# Fitting an antibody to the helices of a TetR family regulator

The target, a TetR family transcriptional regulator from Hyphomicrobiales, poses a mixed chemical problem. Its largely helical site sets small and branched hydrophobic side chains beside interspersed acidic and basic ones. A binder has to cover the former while accommodating the charges of the latter.

Target sequence: MGRHSLRERFIESGVMTLHQRGFFGVGVREICAEANAPQGSFINHFGSKEAFAVAVLDRYFERTEAIIAATLGDDTRTAMDRLTAYFDVITDALAGAGWRHGCMISNMSLEAAEHSDLIRGRLEQIFASLTQHFSAGIRAAQAAGSVRADLDPDELADVLLSSWHGAMLRMKVERSSKAIDRFKRVMLSTLLIPPASEPAPNPGHA

Starting antibody Fv: VH: EVQLQQSGPELVKPGASVKMSCKASGYTFTSNYINWVKQSHGKSLEWIGRIDPENGYTFYNQKFKGKATLTVDKSSRTAHMELRSLTSADSALYFCVRIRLKRGKYEDYWGQGTTVTVSS VL: DILLTQSPAILSVSPGERVSFSCRASQSVLPLLHWYQQRTNGSPRLVIKYTRRLESGIPSRFSGSGSGTDFTLSINSVESEDIADYYCQQVFEFPWTFGGGTKLEIK

This is the structural model for those sequences.
């Protein structure tokens, strides 16, 4: 058994266990048992549970990036449809999981950011990447006239993502789609939509 | 232009090992995973695993752990796969595949394949 | 492992006819499914990525649809150059897996 093979078993096990049970909800001994791997090898591969958590976050984020490519990257859709598709695809996955577990990125942010600079630093990079993708999508939708153009797209992206992660947080507690449905109706169908026209200003005497 | 040039056909005896190569050109070798795919007798395709050329880290399909070993040589921009303890079931066409996923875009490039024939 | 079942094993059609290839996954793979064409003695060639996106250089007579567990590749008006084996591949979770293939023949 090569050193590389054991590392991947640990990471595969970690994606499942950390997503379901969180960083503090599972110990190194249990991670090793789930991976069917010797406990002595864990420190050799990762050095710490925190470094392991970062590797697990990276693996989890690979799927998120694939979803981004399939939705926000889909140039056969209108700009607004790209944004909607991202949330719809993830909603289908959440429904299939019984409205449980949510998103490892937001879960880890709440649980571990105060306890590990290493995890916090990686999460900061992941959020920056997410904001960049959504800001580009929002800019395209503003240019197409389907998203309000009077607000900064970076700020809209941050608020949209924060609201989405908050909706998933409530979904986990409520074990239902209600918070997700509300997010889609309020954010995507009203708040992002260009405001109704205002009466034309008086022509100046100029 | 991206190219993956694979080594030529191999005729080997049962129980032996074989090592094939996949030489990359036309892109930054360390920027993308090299994946390996087995195609049995004109039919099913199976993902064997992948290797990160930057650090040599591998990820294997469980079915191929102990059978396949993936390595890279950065200086020659070449990926290698070694198959051990060959049986007739290992007779197949083996592809290396460069996969790029960046900025919402997915691209792949396939080598031409290396035929391995395990013959008594 | 996620099993992809392609049906039928062989499609035999006349030139100009519409043909559809079926791929069914043992569990949801979201839209994370690709379609490949492989001509005799050739390497697999990406045709459709992420269920519905046509790969650059592929004729517009090819299209993809579906979601979750049921996916379809279609050729609107089959041409002789389309004679090949067609494979679906899921990229939702490791190990990535392929369907068993469907052979397209022209009568």
């Amino acid at each position: 058994m090569g050193r590389h093979s054991l590392r991947e078993r640990f990471i595969e096990s970690g994606v499942m266990t950390l997503h379901q049970r969180g960083f503090f909800g599972v110990g190194v001994r249990e991670i090793c048992a789930e991976a069917n791997a010797p406990q002595g090898s864990f420190i050799n591969h990762f050095g710490s549970k925190e470094a392991f958590a970062v590797a697990v976050l990276d693996r989890y984020f690979e799927r998120t990036e694939a979803i981004i490519a399939a939705t926000l990257g889909d140039d056969t859709r209108t700009a607004m449809d790209r944004l909607t598709a991202y949330f719809d695809v993830i909603t289908d996955a959440l429904a299939g999981a019984g409205w449980r577990h949510g998103c490892m990125i937001s879960n880890m942010s709440l649980e571990a950011a105060e306890h590990s600079d290493l995890i916090r630093g990686r999460l900061e990079q992941i959020f920056a990447s997410l904001t960049q993708h959504f800001s580009a999508g929002i800019r395209a939708a503003q240019a197409a006239g389907s998203v309000r153009a009077d607000l900064d797209p970076d700020e809209l992206a941050d608020v949209l993502l924060s609201s989405w992660h908050g909706a998933m947080l409530r979904m986990k507690v409520e074990r239902s789609s209600k918070a997700i449905d509300r997010f889609k109706r309020v954010m995507l169908s009203t708040l992002l939509i260009p405001p109704a026209s205002e009466p034309a200003p008086n022509p100046g005497h100029a | 232009e991206v190219q993956l040039q694979q080594s030529g056909p191999e005729l080997v005896k049962p129980g032996a090992s074989v090592k094939m190569s996949c030489k990359a050109s036309g892109y930054t070798f360390t920027s993308n995973y090299i994946n390996w795919v087995k195609q049995s007798h004109g039919k099913s395709l199976e993902w064997i695993g992948r290797i990160d050329p930057e650090n040599g880290y591998t990820f294997y399909n469980q079915k191929f752990k102990g059978k396949a070993t993936l390595t890279v040589d950065k200086s020659s921009r070449t990926a290698h796969m070694e198959l051990r303890s060959l049986t007739s079931a290992d007779s197949a066409l083996y592809f290396c595949v460069r996969i790029r996923l960046k900025r919402g875009k997915y691209e792949d490039y396939w080598g031409q394949g290396t035929t391995v024939t395990v013959s008594s | 492992d996620i099993l992809l079942t392609q049906s039928p094993a062989i499609l035999s059609v006349s030139p100009g006819e519409r043909v559809s290839f079926s791929c069914r996954a043992s569990q949801s793979v979201l839209p994370l499914l690709h379609w490949y064409q492989q001509r005799t003695n050739g390497s697999p060639r990406l045709v459709i990525k992420y269920t519905r996106r046509l790969e650059s250089g592929i004729p517009s007579r090819f299209s993809g649809s579906g979601s979750g567990t049921d996916f379809t590749l279609s050729i609107n008006s089959v041409e002789s150059e389309d004679i090949a084996d067609y494979y679906c591949q899921q990229v939702f979770e490791f190990p990535w897996t392929f369907g068993g293939g469907t052979k397209l023949e022209i009568k």

Every structure and binding outcome here is computed rather than measured. H: and L: mark the binder's heavy and light chains, target residues have no prefix, and numbering runs sequentially along each chain.

## Trial 1: H:L101N

Problem: In CDR-H3, H:Leu101 grazes Glu65, Ala66 and Ala69. Is predicted binding better after H:L101N, or not?

Solution: Not. It's worse, and the starting design remains the current lead. Asparagine still brushes both alanines, but L:Leu30 loses Ala93 and L:Leu32 loses Ile67. A polar amide probably suits these methyl groups less well than leucine does.

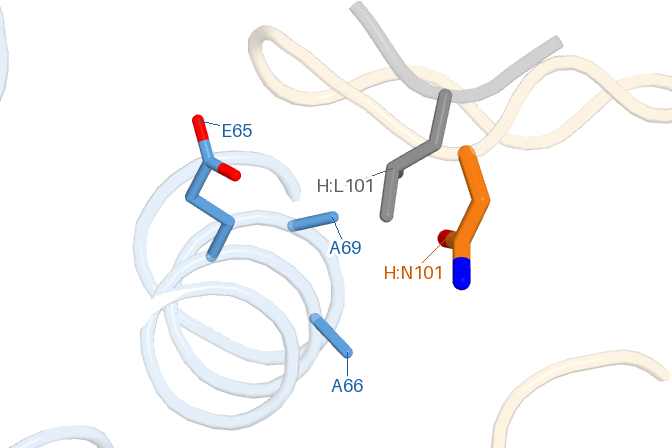
H:L101N beside Glu65, Ala66 and Ala69, with the old side chain gray, the new one orange and target residues blue. In every panel, a dashed line is a polar contact in that particular model; only those that persist from model to model count as bonds in the text.

## Trial 2: H:Y33H

Problem: H:Tyr33 in CDR-H1 makes slight contact with Glu62. Up, down or flat: where does H:Y33H send predicted binding?

Solution: Up, and this variant becomes the current lead. The smaller histidine has no consistent contact with the target, so the contacts leave the gain unexplained.

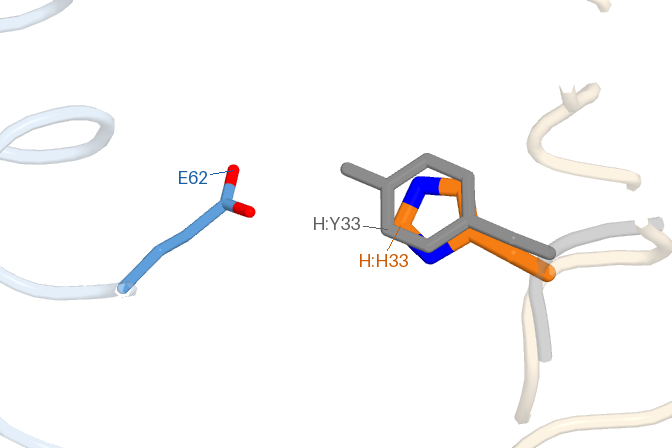
H:Y33H shown with Glu62.

## Trial 3: L:F94Y

Problem: L:Phe94 in CDR-L3 lightly touches Arg59 and Glu62. Is the binder predicted to bind better with L:F94Y?

Solution: No, worse, so phenylalanine stays. Tyrosine does form a hydrogen bond to Glu62, and no lost contact elsewhere accounts for the decline. Polar groups must shed water to pair up, so a new hydrogen bond need not be a net gain.

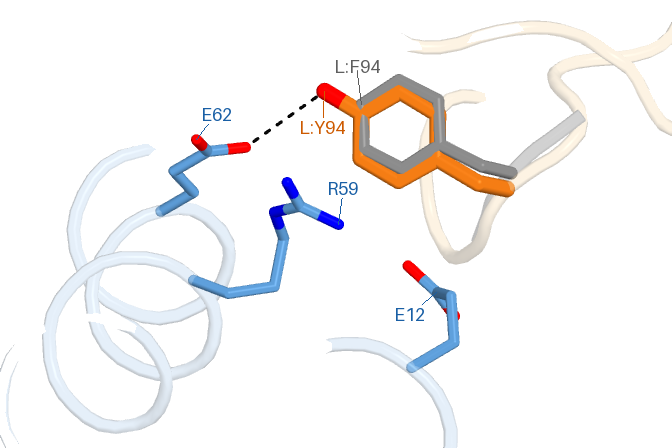
L:F94Y with Glu12, Arg59 and Glu62.

## Trial 4: H:R103N + L:W96R

Problem: H:Arg103 in CDR-H3 skims Gln132 and His133, while L:Trp96 in CDR-L3 has no lasting target contact. Would H:R103N + L:W96R make a stronger or a weaker candidate?

Solution: Stronger, the prediction suggests, and both mutations join the current lead. H:Asn103 keeps only a faint contact with His133, and L:Arg96 makes no steady one. These contacts offer no explanation, and neither mutation can be credited alone.

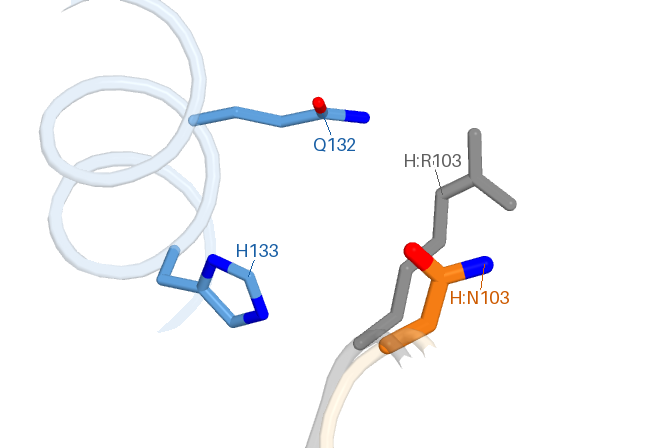
H:R103N with Gln132 and His133.

## Trial 5: H:G56T

Problem: H:Gly56 in CDR-H2 just reaches His4. With H:G56T, would the modelled complex be more or less stable?

Solution: About equally stable, so the current lead keeps glycine. The variant gains a backbone hydrogen bond to His4, which apparently adds little at this edge of the site.

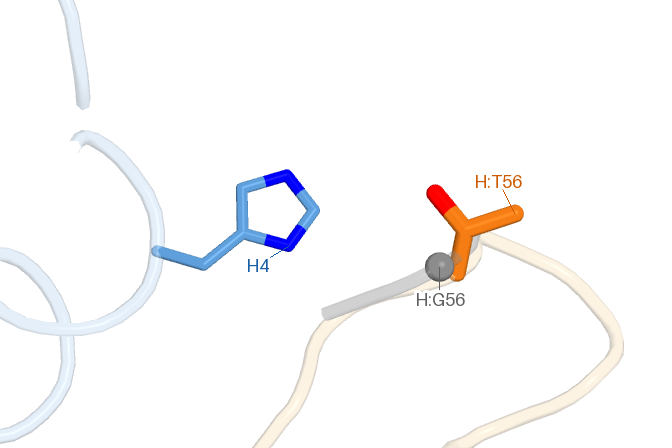
H:G56T next to His4.

## Trial 6: H:G56S

Problem: The same glycine, with its glancing contact to His4, now becomes serine. Is predicted binding lost with H:G56S?

Solution: No, it's preserved, and the current lead is unchanged. Serine has no steady target contact. Since neither making a bond to His4 nor drifting away from it matters much, this position seems to contribute little.

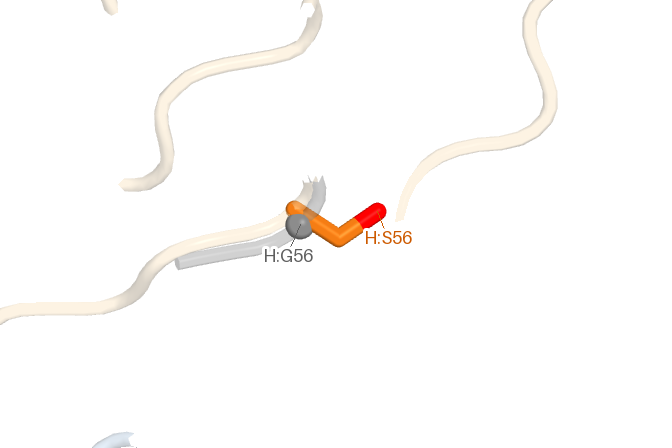
H:G56S, with no target residue close enough to be drawn.

## Trial 7: L:L30M + L:F92Q

Problem: L:Leu30 in CDR-L1 nestles against Ile67, Val89 and Ala93. L:Phe92 in CDR-L3 lies against Arg63 and also makes a backbone hydrogen bond to it. Does L:L30M + L:F92Q improve predicted binding, or not?

Solution: Not. It's far worse, and neither mutation is kept. Glutamine still contacts and hydrogen-bonds to Arg63, but methionine only grazes Val89. L:Leu32 also loses Ile67, and both H:Leu101 and L:Tyr50 lose Ala66. Looser hydrophobic packing is a plausible cause, though the pair's effects cannot be separated.

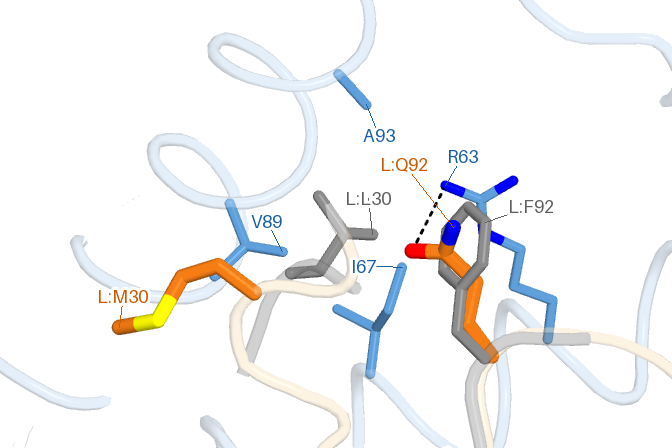
L:L30M + L:F92Q with Arg63, Ile67, Val89 and Ala93.

## Trial 8: L:L30G

Problem: This time L:Leu30, which rests on Ile67, Val89 and Ala93, changes alone. Does L:L30G move predicted binding up, down or not at all?

Solution: Down, so leucine stays. Glycine holds no contact with the target, L:Tyr50 loses Ala66, and L:Arg53 no longer presses against Gly73. Removing the side chain probably leaves the hydrophobic patch uncovered and unsettles nearby contacts.

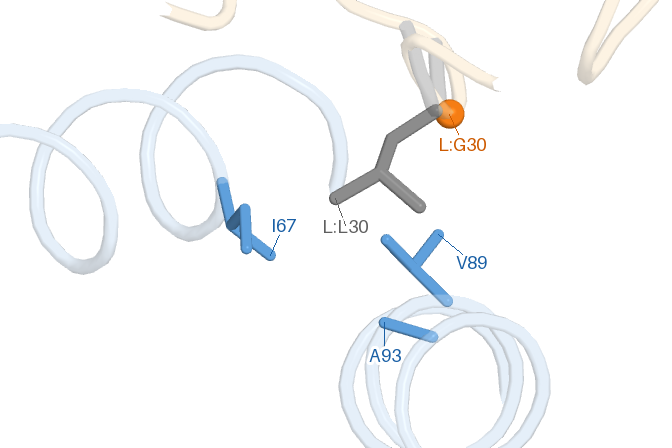
L:L30G with Ile67, Val89 and Ala93.

## Trial 9: L:L30W

Problem: Tryptophan now takes L:Leu30's place against Ile67, Val89 and Ala93. Is the target expected to be bound better with L:L30W?

Solution: No, worse, and the current lead stands. The ring sits against Val89 alone. L:Ser28 gains a hydrogen bond to Asp92 and L:Arg53 a salt bridge with Asp74, but the packing on Ala66 and Gly73 is lost as it is with glycine. Shape seems to matter here: only leucine, of the residues tried, spans the patch.

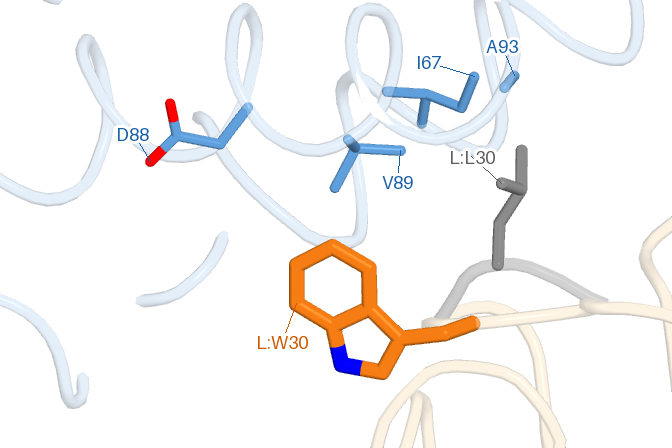
L:L30W with Ile67, Asp88, Val89 and Ala93.

## Trial 10: H:G104R

Problem: H:Gly104 in CDR-H3 makes light contact with Ala69, Gly73 and His133. Would H:G104R give a stronger or a weaker candidate?

Solution: Stronger, by prediction, and it becomes the current lead. Arginine lies along Ile68, Ala69, Leu72 and Gly73 and hydrogen-bonds to His133. Elsewhere, H:Lys65 picks up Ser5 while H:Leu101 loses Ala66. Arginine's two-part chemistry likely explains the gain: its hydrocarbon stem covers nonpolar surface while its tip finds a polar partner.

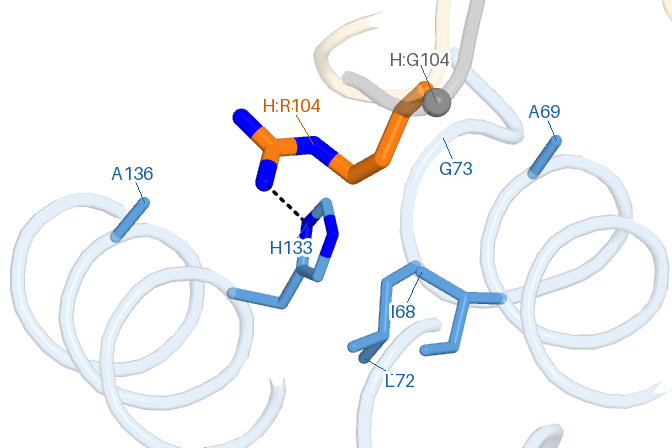
H:G104R with Ile68, Ala69, Leu72, Gly73, His133 and Ala136.

## Trial 11: H:T58A + H:R104G

Problem: H:Thr58 in CDR-H2 brushes His4 and Glu8. H:Arg104 covers Ile68, Ala69, Leu72 and Gly73 and bonds to His133. With H:T58A + H:R104G, would the modelled complex be more or less stable?

Solution: Less stable, so neither is carried forward. Alanine grazes His4, Ser5 and Glu8, glycine returns to its faint earlier contacts, and H:Lys65 loses Ser5. Given trial 10, removing the arginine is the likely cause, while the effect of H:T58A alone is unknown.

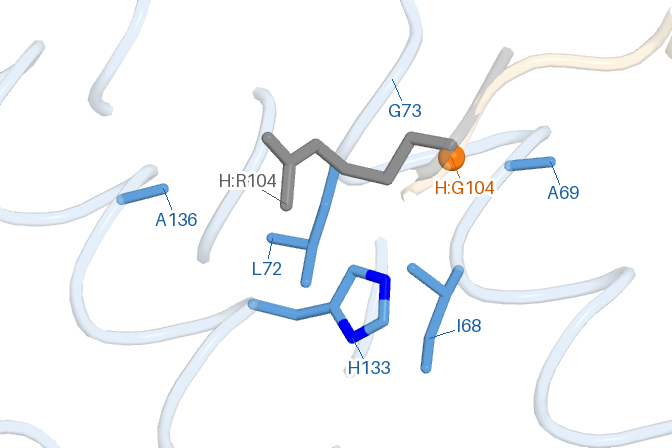
H:R104G with Ile68, Ala69, Leu72, Gly73, His133 and Ala136.

## Trial 12: H:G56S

Problem: H:Gly56 still sits at the fringe of His4, now in a design carrying H:Arg104. Is predicted binding lost with H:G56S here?

Solution: No, it's preserved, and glycine stays. Serine brushes His4, and H:Lys65 slips off Ser5 at no evident cost. Both contacts appear to be peripheral.

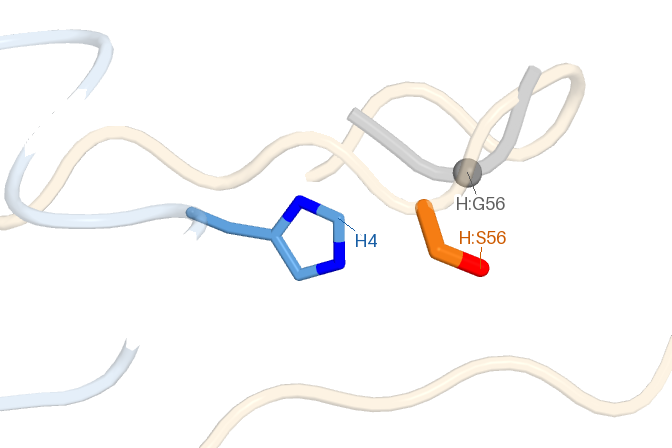
H:G56S next to His4.

## Trial 13: L:F94Y

Problem: In the current lead, L:Phe94 rests against Arg59. Is predicted binding better after L:F94Y, or not?

Solution: Not better; it's essentially unchanged, and the mutation is not kept. Tyrosine only skims Glu12 and Glu62, and the H:Lys65 contact with Ser5 is lost. The same mutation fares worse in trial 3, so its effect seems to depend on the surrounding design, but the hydroxyl helps in neither setting.

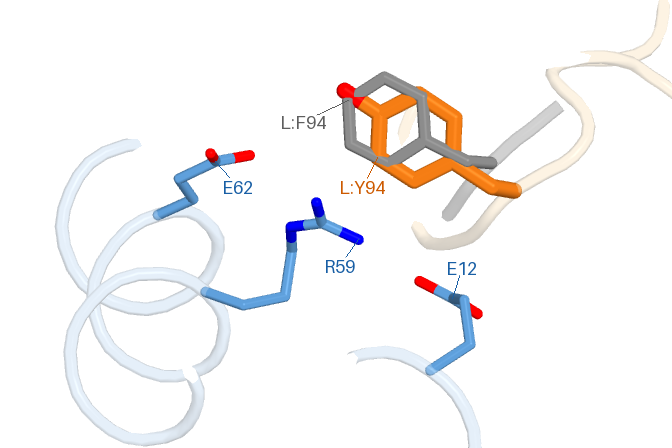
L:F94Y with Glu12, Arg59 and Glu62.

## Trial 14: L:F94S

Problem: Serine now replaces the L:Phe94 ring that lies against Arg59. Up, down or flat: what does L:F94S do to predicted binding?

Solution: Down, so the current lead stands. Serine makes no steady contact. H:Arg104 gains a hydrogen bond to the Leu72 backbone, but H:Arg50 loses its salt bridge with Glu62, H:Phe59 loses Arg59, and H:Lys65 loses Ser5. A ring at this position may help hold the neighbouring heavy-chain contacts in place, since neither tyrosine trial loses those with Arg59 and Glu62.

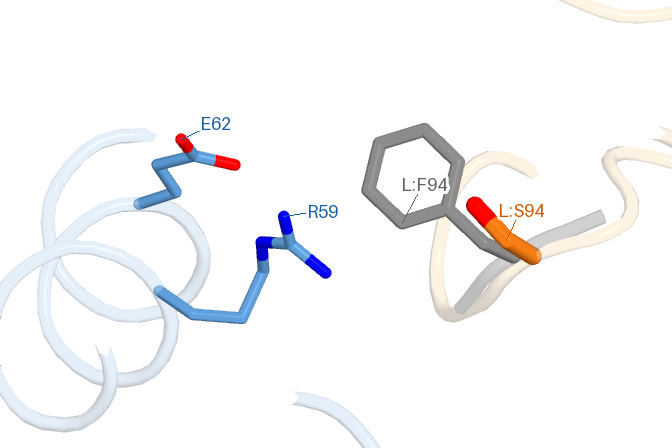
L:F94S with Arg59 and Glu62.

## The resulting design

The best design overall comes from trial 10 and carries H:Y33H + H:R103N + H:G104R + L:W96R. It is predicted to bind far better than the start, with a confidently modelled interface.

Final sequence: VH: EVQLQQSGPELVKPGASVKMSCKASGYTFTSNHINWVKQSHGKSLEWIGRIDPENGYTFYNQKFKGKATLTVDKSSRTAHMELRSLTSADSALYFCVRIRLKNRKYEDYWGQGTTVTVSS VL: DILLTQSPAILSVSPGERVSFSCRASQSVLPLLHWYQQRTNGSPRLVIKYTRRLESGIPSRFSGSGSGTDFTLSINSVESEDIADYYCQQVFEFPRTFGGGTKLEIK

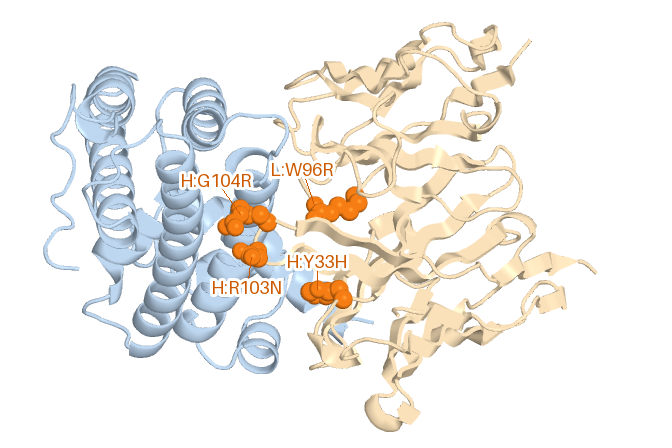
The whole final complex, with the target pale blue, the binder pale orange and side chains that differ from the start as orange spheres.

## What this target wants from a binder

The predictions favor well-fitted nonpolar coverage: L:Leu30 against Ile67, Val89 and Ala93, and H:Leu101 beside Glu65 and Ala69. They also favor H:Arg104, long enough to cover Ile68, Ala69 and Leu72 and bond to His133, and phenylalanine at L:94 against Arg59. H:His33 and the H:Asn103 and L:Arg96 pair are favored for reasons the contacts don't reveal.

Other modelled contacts are never tested on their own. L:Pro31, L:Leu32 and L:Tyr50 extend the hydrophobic cover, while H:Tyr57, H:Phe59 and L:Phe92 lay aromatic rings against Arg7, Arg59 and Arg63, respectively. H:Arg50 pairs with Glu62, L:Arg52 pairs with Asp74, and L:Arg53 bonds to the backbone of Ala69 and Gly73.

The predictions argue against glycine or tryptophan at L:30, the L:L30M + L:F92Q pair, asparagine at H:101 and serine at L:94. An added hydrogen bond from H:56 or L:94 brings no predicted benefit, and new polar contacts do not appear to make up for lost hydrophobic fit.